A lone tryptophan sits among the phenylalanines and lysines of the binding site on cold shock protein CspA from Alphaproteobacteria. The binder is an antibody Fv, numbered sequentially along each chain rather than by an antibody scheme. All structures and outcomes here are computed predictions, untested by experiment.

Target sequence: MAAGTVKWFNAQKGFGFIQPEDGSADAFVHISAVEQAGQQTLSEGQAVTYDLERGRNGKSSAVNLKIG

Starting design: VH: QVQLPESGPRLVKPSETLSLTCSVSGESITNEYNYYTWIRQHPGKGLEWIGNIYYFEVTYYSPSLKTRLTISIDTSKNQFYLRLNSATAADTAVYYCARVHVIKLSGGSVTTVFDVWGQGTTVTVSS VL: DIVMTQSPLSLPVTPGEPASISCRSSQSLLDSNGNNYLDWYLQKPGQSPQLLIYLASKRASGVPDRFSGSGSGTYFTLKISRVEAEDVGVYYCMQNHDALDTFGQGTKVEIK

This is the structural model for those sequences.
Amino acid sequence: MAAGTVKWFNAQKGFGFIQPEDGSADAFVHISAVEQAGQQTLSEGQAVTYDLERGRNGKSSAVNLKIG
Amino acid sequence: QVQLPESGPRLVKPSETLSLTCSVSGESITNEYNYYTWIRQHPGKGLEWIGNIYYFEVTYYSPSLKTRLTISIDTSKNQFYLRLNSATAADTAVYYCARVHVIKLSGGSVTTVFDVWGQGTTVTVSS
Amino acid sequence: DIVMTQSPLSLPVTPGEPASISCRSSQSLLDSNGNNYLDWYLQKPGQSPQLLIYLASKRASGVPDRFSGSGSGTYFTLKISRVEAEDVGVYYCMQNHDALDTFGQGTKVEIK
């Protein structure tokens, strides 16, 4: 479980980035995770909590999003 | 300066796969504000968007091409690729790669622009 | 797909005079925040395209102020206040309102 702040999100293209509180590398977020959290988009500056899930290319993305 | 040279065969036989490489120089392709696209231009015609690839392999393809199209990335080579299966003469075109740059807007939204383009490479599909 | 329709398709101009190109989209390009996702590109003869205008009205870096964009929703205009010889080429509008991008057919601007 990690915490961070939305850096930016492009709802039209369906992805964005979260800046982690701990200063680690920005976390990629896909719109599918946003929709699973009951939202249609994210806004810059929103506080979020999430888990990191490693993808098939070895890169991590944010899942199990909660706003606030 | 960021440059996006395209490379690949100039002649492709019908039914074969059209394969192109875009080599990104002057920056890492893992930058969170920069992504990549392929665009083509048929002889004497306008620009046609083919598809995008975003860092985490999020792809969007033109509906007319998506059943034959794969766009992929190799971060270790700083390259991205176009594969178009079952080529026909209708695929003859100049192919451009371009950078998709993210611009943050007030109010928390963003837009994207194609701000850097390769020089283009001509591919002919012919017997 | 959002269809983009440009007018005119050919525009002969005299240097020093104004020029105007229109672009119409089959769907609104305006979002709930007031942003219009419409860009303009120029392809000069023998060159790759270059960005001129984004978000309907914002000039890209290095683009002269004789280029201006306006419009909202489904109708957009690119204006050149005084055409110079270097402005010849094909102008394209493009929407990036949804995940699938589309270009207009192009407007060829040439010296008459």

Trial 1. What happens when heavy-chain Tyr35Phe removes a hydroxyl from CDR-H1?

Result: Predicted affinity falls, and the starting design remains the current lead. Either ring rests against target Trp8 and Phe15. Elsewhere, however, heavy-chain Glu57 loses its salt bridge to target Arg56, and heavy-chain Lys104 leaves target Trp8.

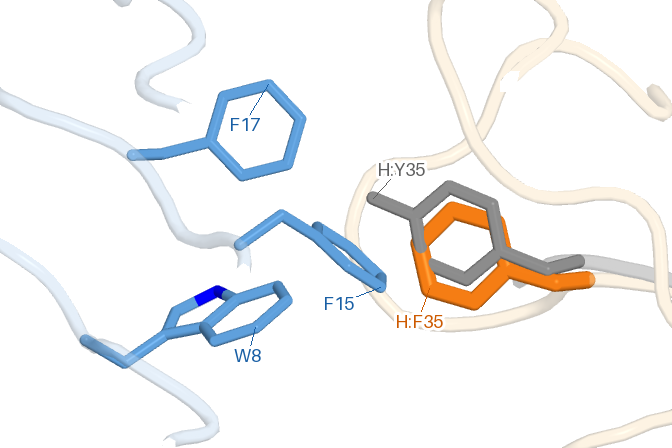
Heavy-chain Tyr35Phe, with the old side chain gray, the new one orange, and target Trp8, Phe15 and Phe17 blue. The close-ups each come from a single predicted structure, whose polar contacts are dashed; only those that persist from model to model count as bonds in the text.

Trial 2. How does the same exchange fare in CDR-H2, as heavy-chain Tyr54Phe?

Result: It is predicted to improve binding and is kept. Tyrosine lies against target Lys13 and Phe15, whereas phenylalanine meets target Phe15, Phe17 and Phe28, a cluster that probably suits a wholly nonpolar ring. Heavy-chain Phe56 also reaches target Phe17, although the salt bridge to target Arg56 is lost.

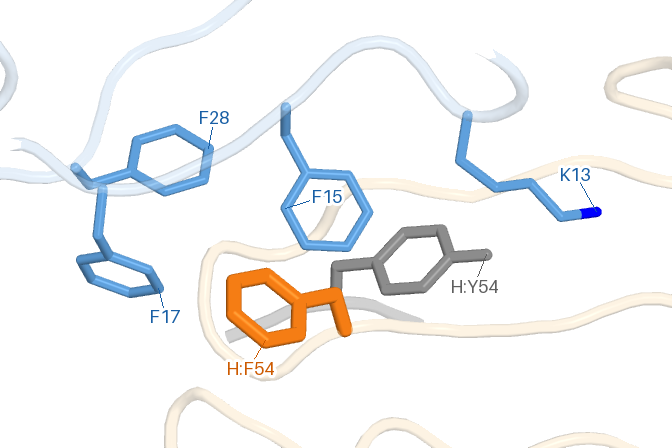
Heavy-chain Tyr54Phe with target Lys13, Phe15, Phe17 and Phe28.

Trial 3. Does lengthening an acid in CDR-L3, through light-chain Asp101Glu, matter?

Result: The mutation is predicted to be harmless but brings no gain, so aspartate stays. Both acids form a salt bridge with target Lys13.

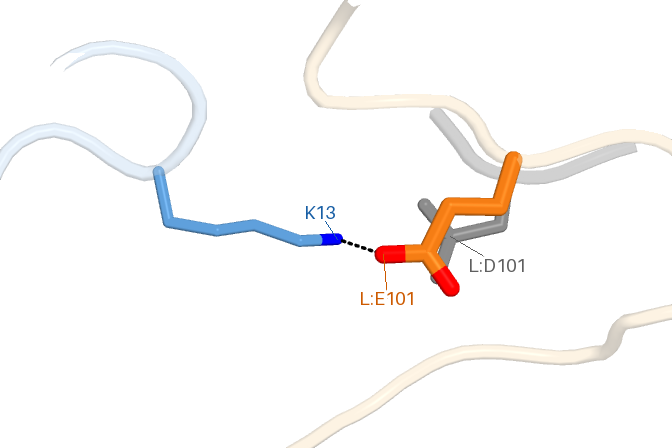
Light-chain Asp101Glu with target Lys13.

Trial 4. What does a larger ring do in heavy-chain Tyr55Trp?

Result: It scores level with the current lead and is not adopted. This CDR-H2 tyrosine only grazes target Phe17 and Lys59. Tryptophan lies more fully against that lysine, to no evident benefit.

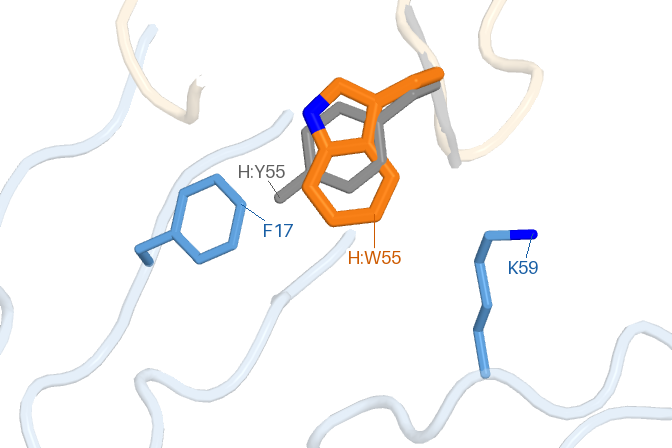
Heavy-chain Tyr55Trp with target Phe17 and Lys59.

Trial 5. What if heavy-chain Phe54Leu trades a ring for a branched side chain?

Result: Predicted affinity falls sharply, and phenylalanine stays. Leucine still touches target Phe15 but misses Phe17 and Phe28. Being hydrophobic seems insufficient without the breadth of a ring.

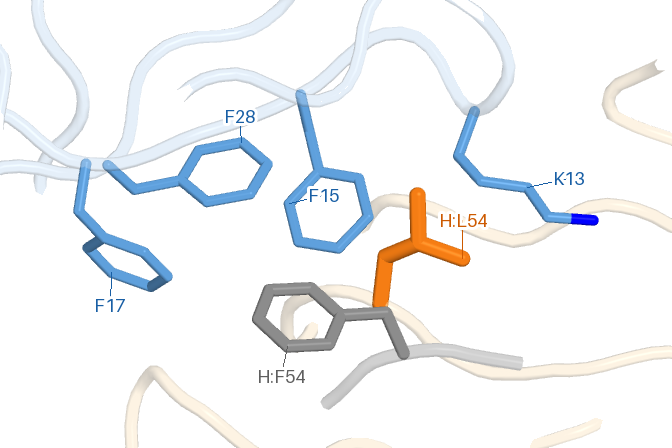
Heavy-chain Phe54Leu with target Lys13, Phe15, Phe17 and Phe28.

Trial 6. How does CDR-H2 respond to the smaller side chain of heavy-chain Tyr60Ser?

Result: Predicted affinity holds steady, and the current lead stands. Tyrosine leans on target Lys13 and hydrogen-bonds to its backbone, while serine makes no lasting contact. A new backbone hydrogen bond from light-chain Asp98 to that lysine may compensate.

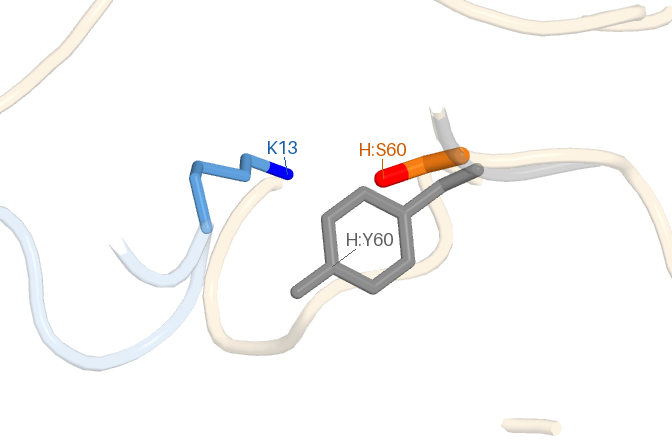
Heavy-chain Tyr60Ser with target Lys13.

Trial 7. What follows from trimming the same loop with heavy-chain Val58Ala?

Result: The mutation is predicted to be very harmful and is dropped. Valine sits against target Phe28. The alanine variant cannot be placed with confidence, so loss of that packing is only a plausible explanation.

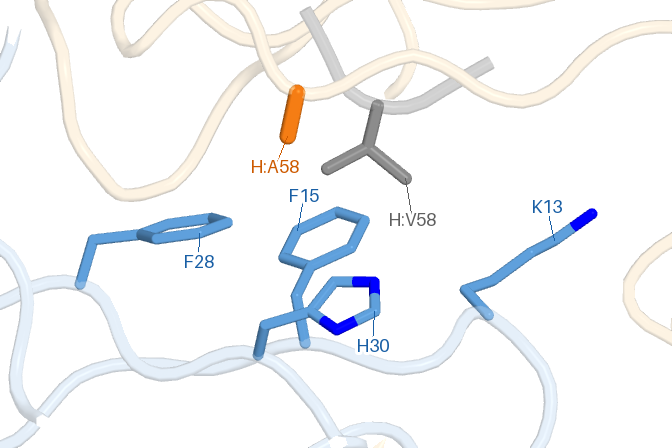
Heavy-chain Val58Ala with target Lys13, Phe15, Phe28 and His30.

Trial 8. What does heavy-chain Val110Thr do by putting a hydroxyl into CDR-H3?

Result: It is predicted to stabilize the complex and joins Tyr54Phe in the current lead. Valine contacts target Trp8, Phe9 and Asn10, with a backbone hydrogen bond to Gln12. Threonine keeps the Trp8 contact and hydrogen-bonds instead to target Asn10 and the Phe9 backbone, apparently satisfying polar groups with little change of shape. Heavy-chain Lys104 and Gly108 also gain contacts with target Glu44.

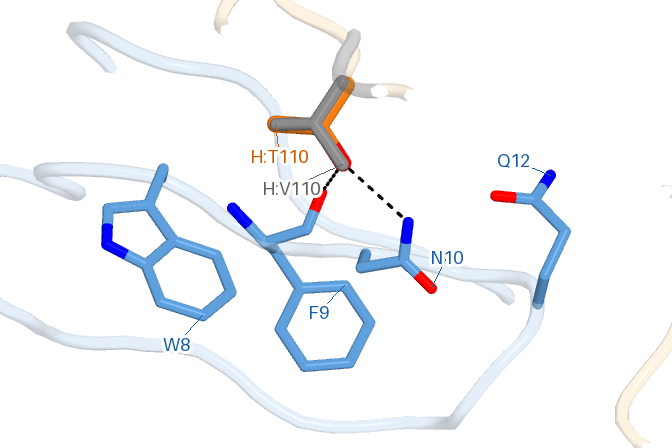
Heavy-chain Val110Thr with target Trp8, Phe9, Asn10 and Gln12.

Trial 9. How is the positive charge of heavy-chain Tyr35Arg received?

Result: The variant scores far below the current lead and is set aside. Arginine touches target Lys13 and Phe15 as tyrosine does, but probably repels the lysine. Heavy-chain Thr110 also loses contact with target Trp8.

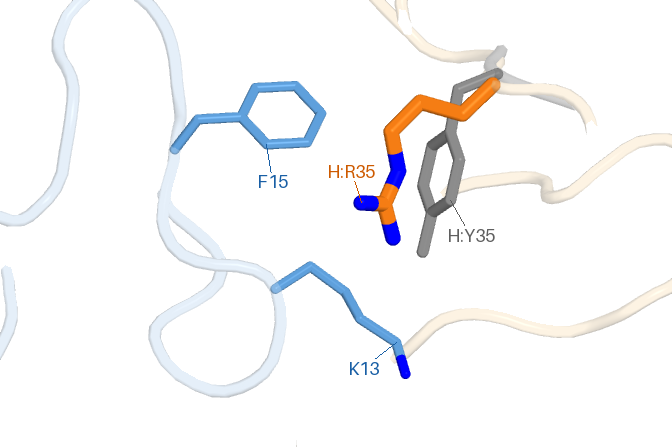
Heavy-chain Tyr35Arg with target Lys13 and Phe15.

Trial 10. What if light-chain Asp101Tyr replaces an acid with a ring?

Result: This is predicted to impair binding, so aspartate remains. Tyrosine lies against target Lys13 but cannot form the salt bridge, the likely cost. Hydrogen bonds from CDR-H3 to the backbone of target Phe9 and Glu44 disappear too.

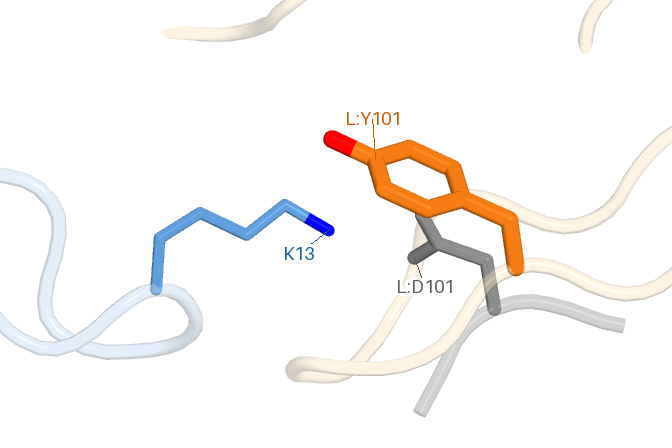
Light-chain Asp101Tyr with target Lys13.

Trial 11. With heavy-chain Thr110 in place, what does the reversal heavy-chain Phe54Tyr do?

Result: It is predicted to destabilize the complex greatly, and phenylalanine is retained. Both rings now meet target Phe15, Phe17 and Phe28, so the contacts do not explain the drop. Burying a hydroxyl among nonpolar rings may be costly.

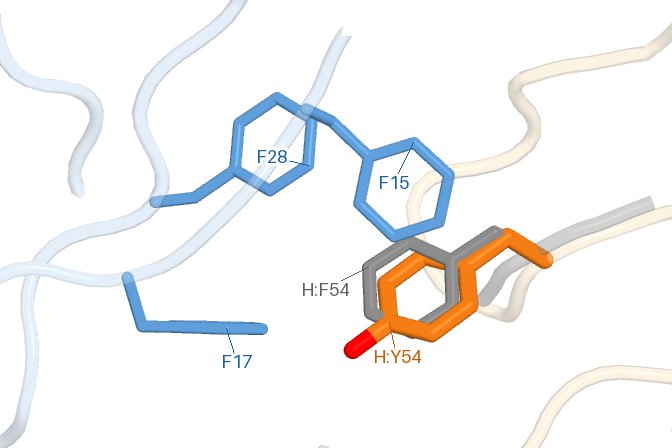
Heavy-chain Phe54Tyr with target Phe15, Phe17 and Phe28.

Trial 12. What comes of removing a side chain with light-chain Asp101Gly?

Result: Predicted affinity falls steeply, and the mutation is discarded. The salt bridge to target Lys13 vanishes, and glycine finds no stable partner. Light-chain Tyr37 and Ala99 also lose contacts with target Gln12, perhaps because the loop becomes more flexible.

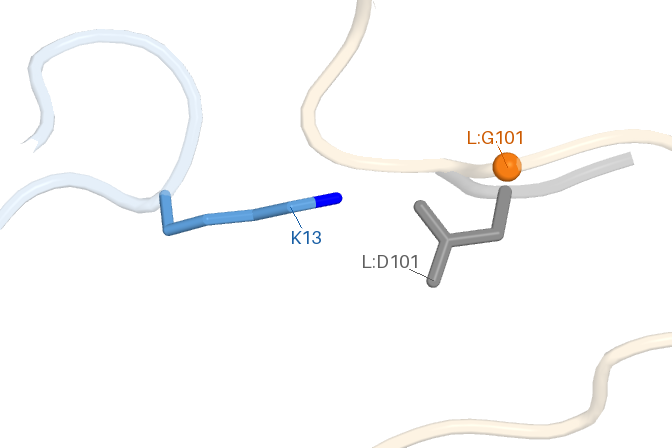
Light-chain Asp101Gly with target Lys13.

Trial 13. How does light-chain His97Tyr, a change of ring in CDR-L3, compare?

Result: It scores below the current lead, so histidine stays. Both residues merely brush target Gln12, leaving the decline unexplained.

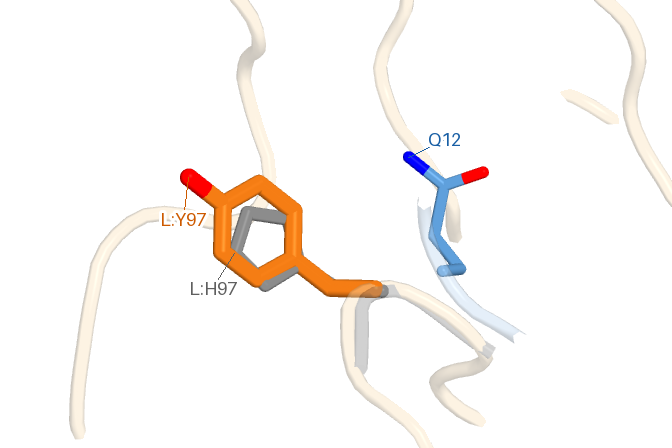
Light-chain His97Tyr with target Gln12.

Trial 14. What does a polar group do in heavy-chain Val58Thr?

Result: The mutation is predicted to be harmful and is not kept. Valine's packing against target Phe28 gives way to glancing contacts with target Phe15, Phe28 and His30. Taken with the alanine trial, this suggests a need for nonpolar bulk.

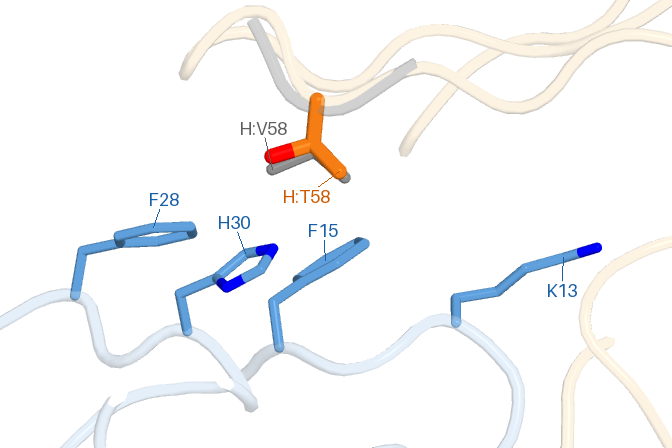
Heavy-chain Val58Thr with target Lys13, Phe15, Phe28 and His30.

Trial 15. How does heavy-chain Tyr35Phe fare in the current lead?

Result: Predicted affinity rises, and the mutation is carried forward. Both rings contact target Lys13 and Phe15, so no new contact explains the gain. The same mutation scores below the starting design in trial 1, where the ring meets target Trp8 and Phe15. The two mutations adopted since then may have changed the hydroxyl's surroundings.

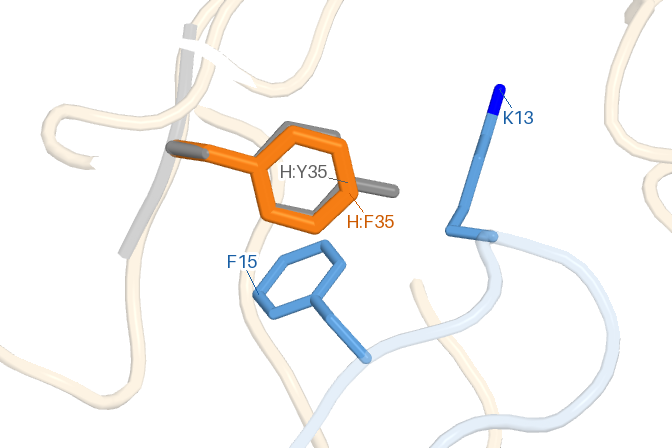
Heavy-chain Tyr35Phe with target Lys13 and Phe15.

Trial 16. What happens when heavy-chain Gly108Tyr adds a ring to CDR-H3?

Result: It is predicted to impair binding, and glycine stays. The backbone-to-backbone hydrogen bond with target Glu44 survives, and tyrosine adds packing against that residue. These contacts do not account for the loss, though the loop may favor glycine's conformational freedom.

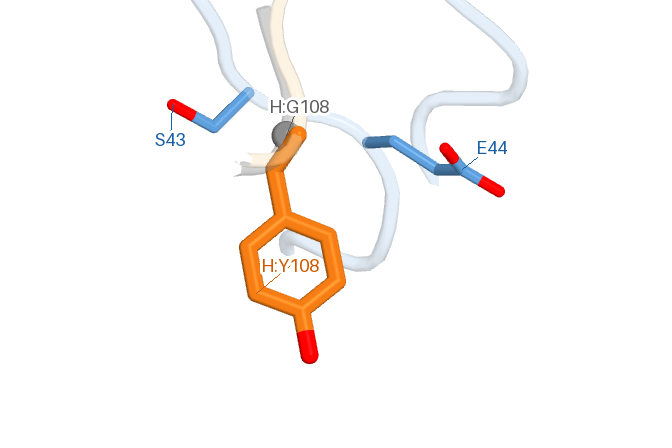
Heavy-chain Gly108Tyr with target Ser43 and Glu44.

The best design overall carries heavy-chain Tyr35Phe/Tyr54Phe/Val110Thr. It scores far above the starting design, and its interface is modelled with confidence.

Final design: VH: QVQLPESGPRLVKPSETLSLTCSVSGESITNEYNFYTWIRQHPGKGLEWIGNIFYFEVTYYSPSLKTRLTISIDTSKNQFYLRLNSATAADTAVYYCARVHVIKLSGGSTTTVFDVWGQGTTVTVSS VL: DIVMTQSPLSLPVTPGEPASISCRSSQSLLDSNGNNYLDWYLQKPGQSPQLLIYLASKRASGVPDRFSGSGSGTYFTLKISRVEAEDVGVYYCMQNHDALDTFGQGTKVEIK

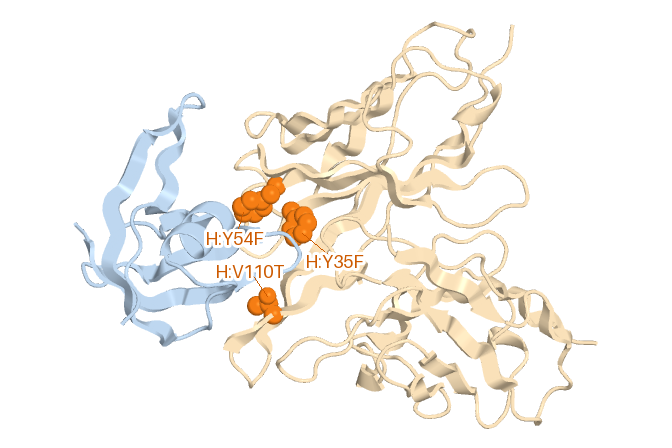
The final complex, with the target pale blue, the binder pale orange and heavy-chain Tyr35Phe/Tyr54Phe/Val110Thr as orange spheres.

The predictions favor a nonpolar cover for target Phe15, Phe17 and Phe28, supplied by heavy-chain Phe54 and Val58 alongside the unvaried Phe56. Heavy-chain position 35 suits an aromatic ring, with phenylalanine preferred once Phe54 and Thr110 are present.

Around that core, they favor matched polar partners. Heavy-chain Thr110 offers a small hydroxyl-bearing side chain to target Asn10 and the Phe9 backbone while touching Trp8, and either acid at light-chain position 101 pairs with target Lys13. Heavy-chain positions 55 and 60 tolerate the substitutions tried.

In the heavy chain, the predictions argue against leucine or tyrosine at 54, a smaller or polar residue at 58, arginine at 35 beside target Lys13, and tyrosine in place of Gly108. In the light chain, they disfavor tyrosine at 97 and any of the tested replacements that remove the negative charge at 101.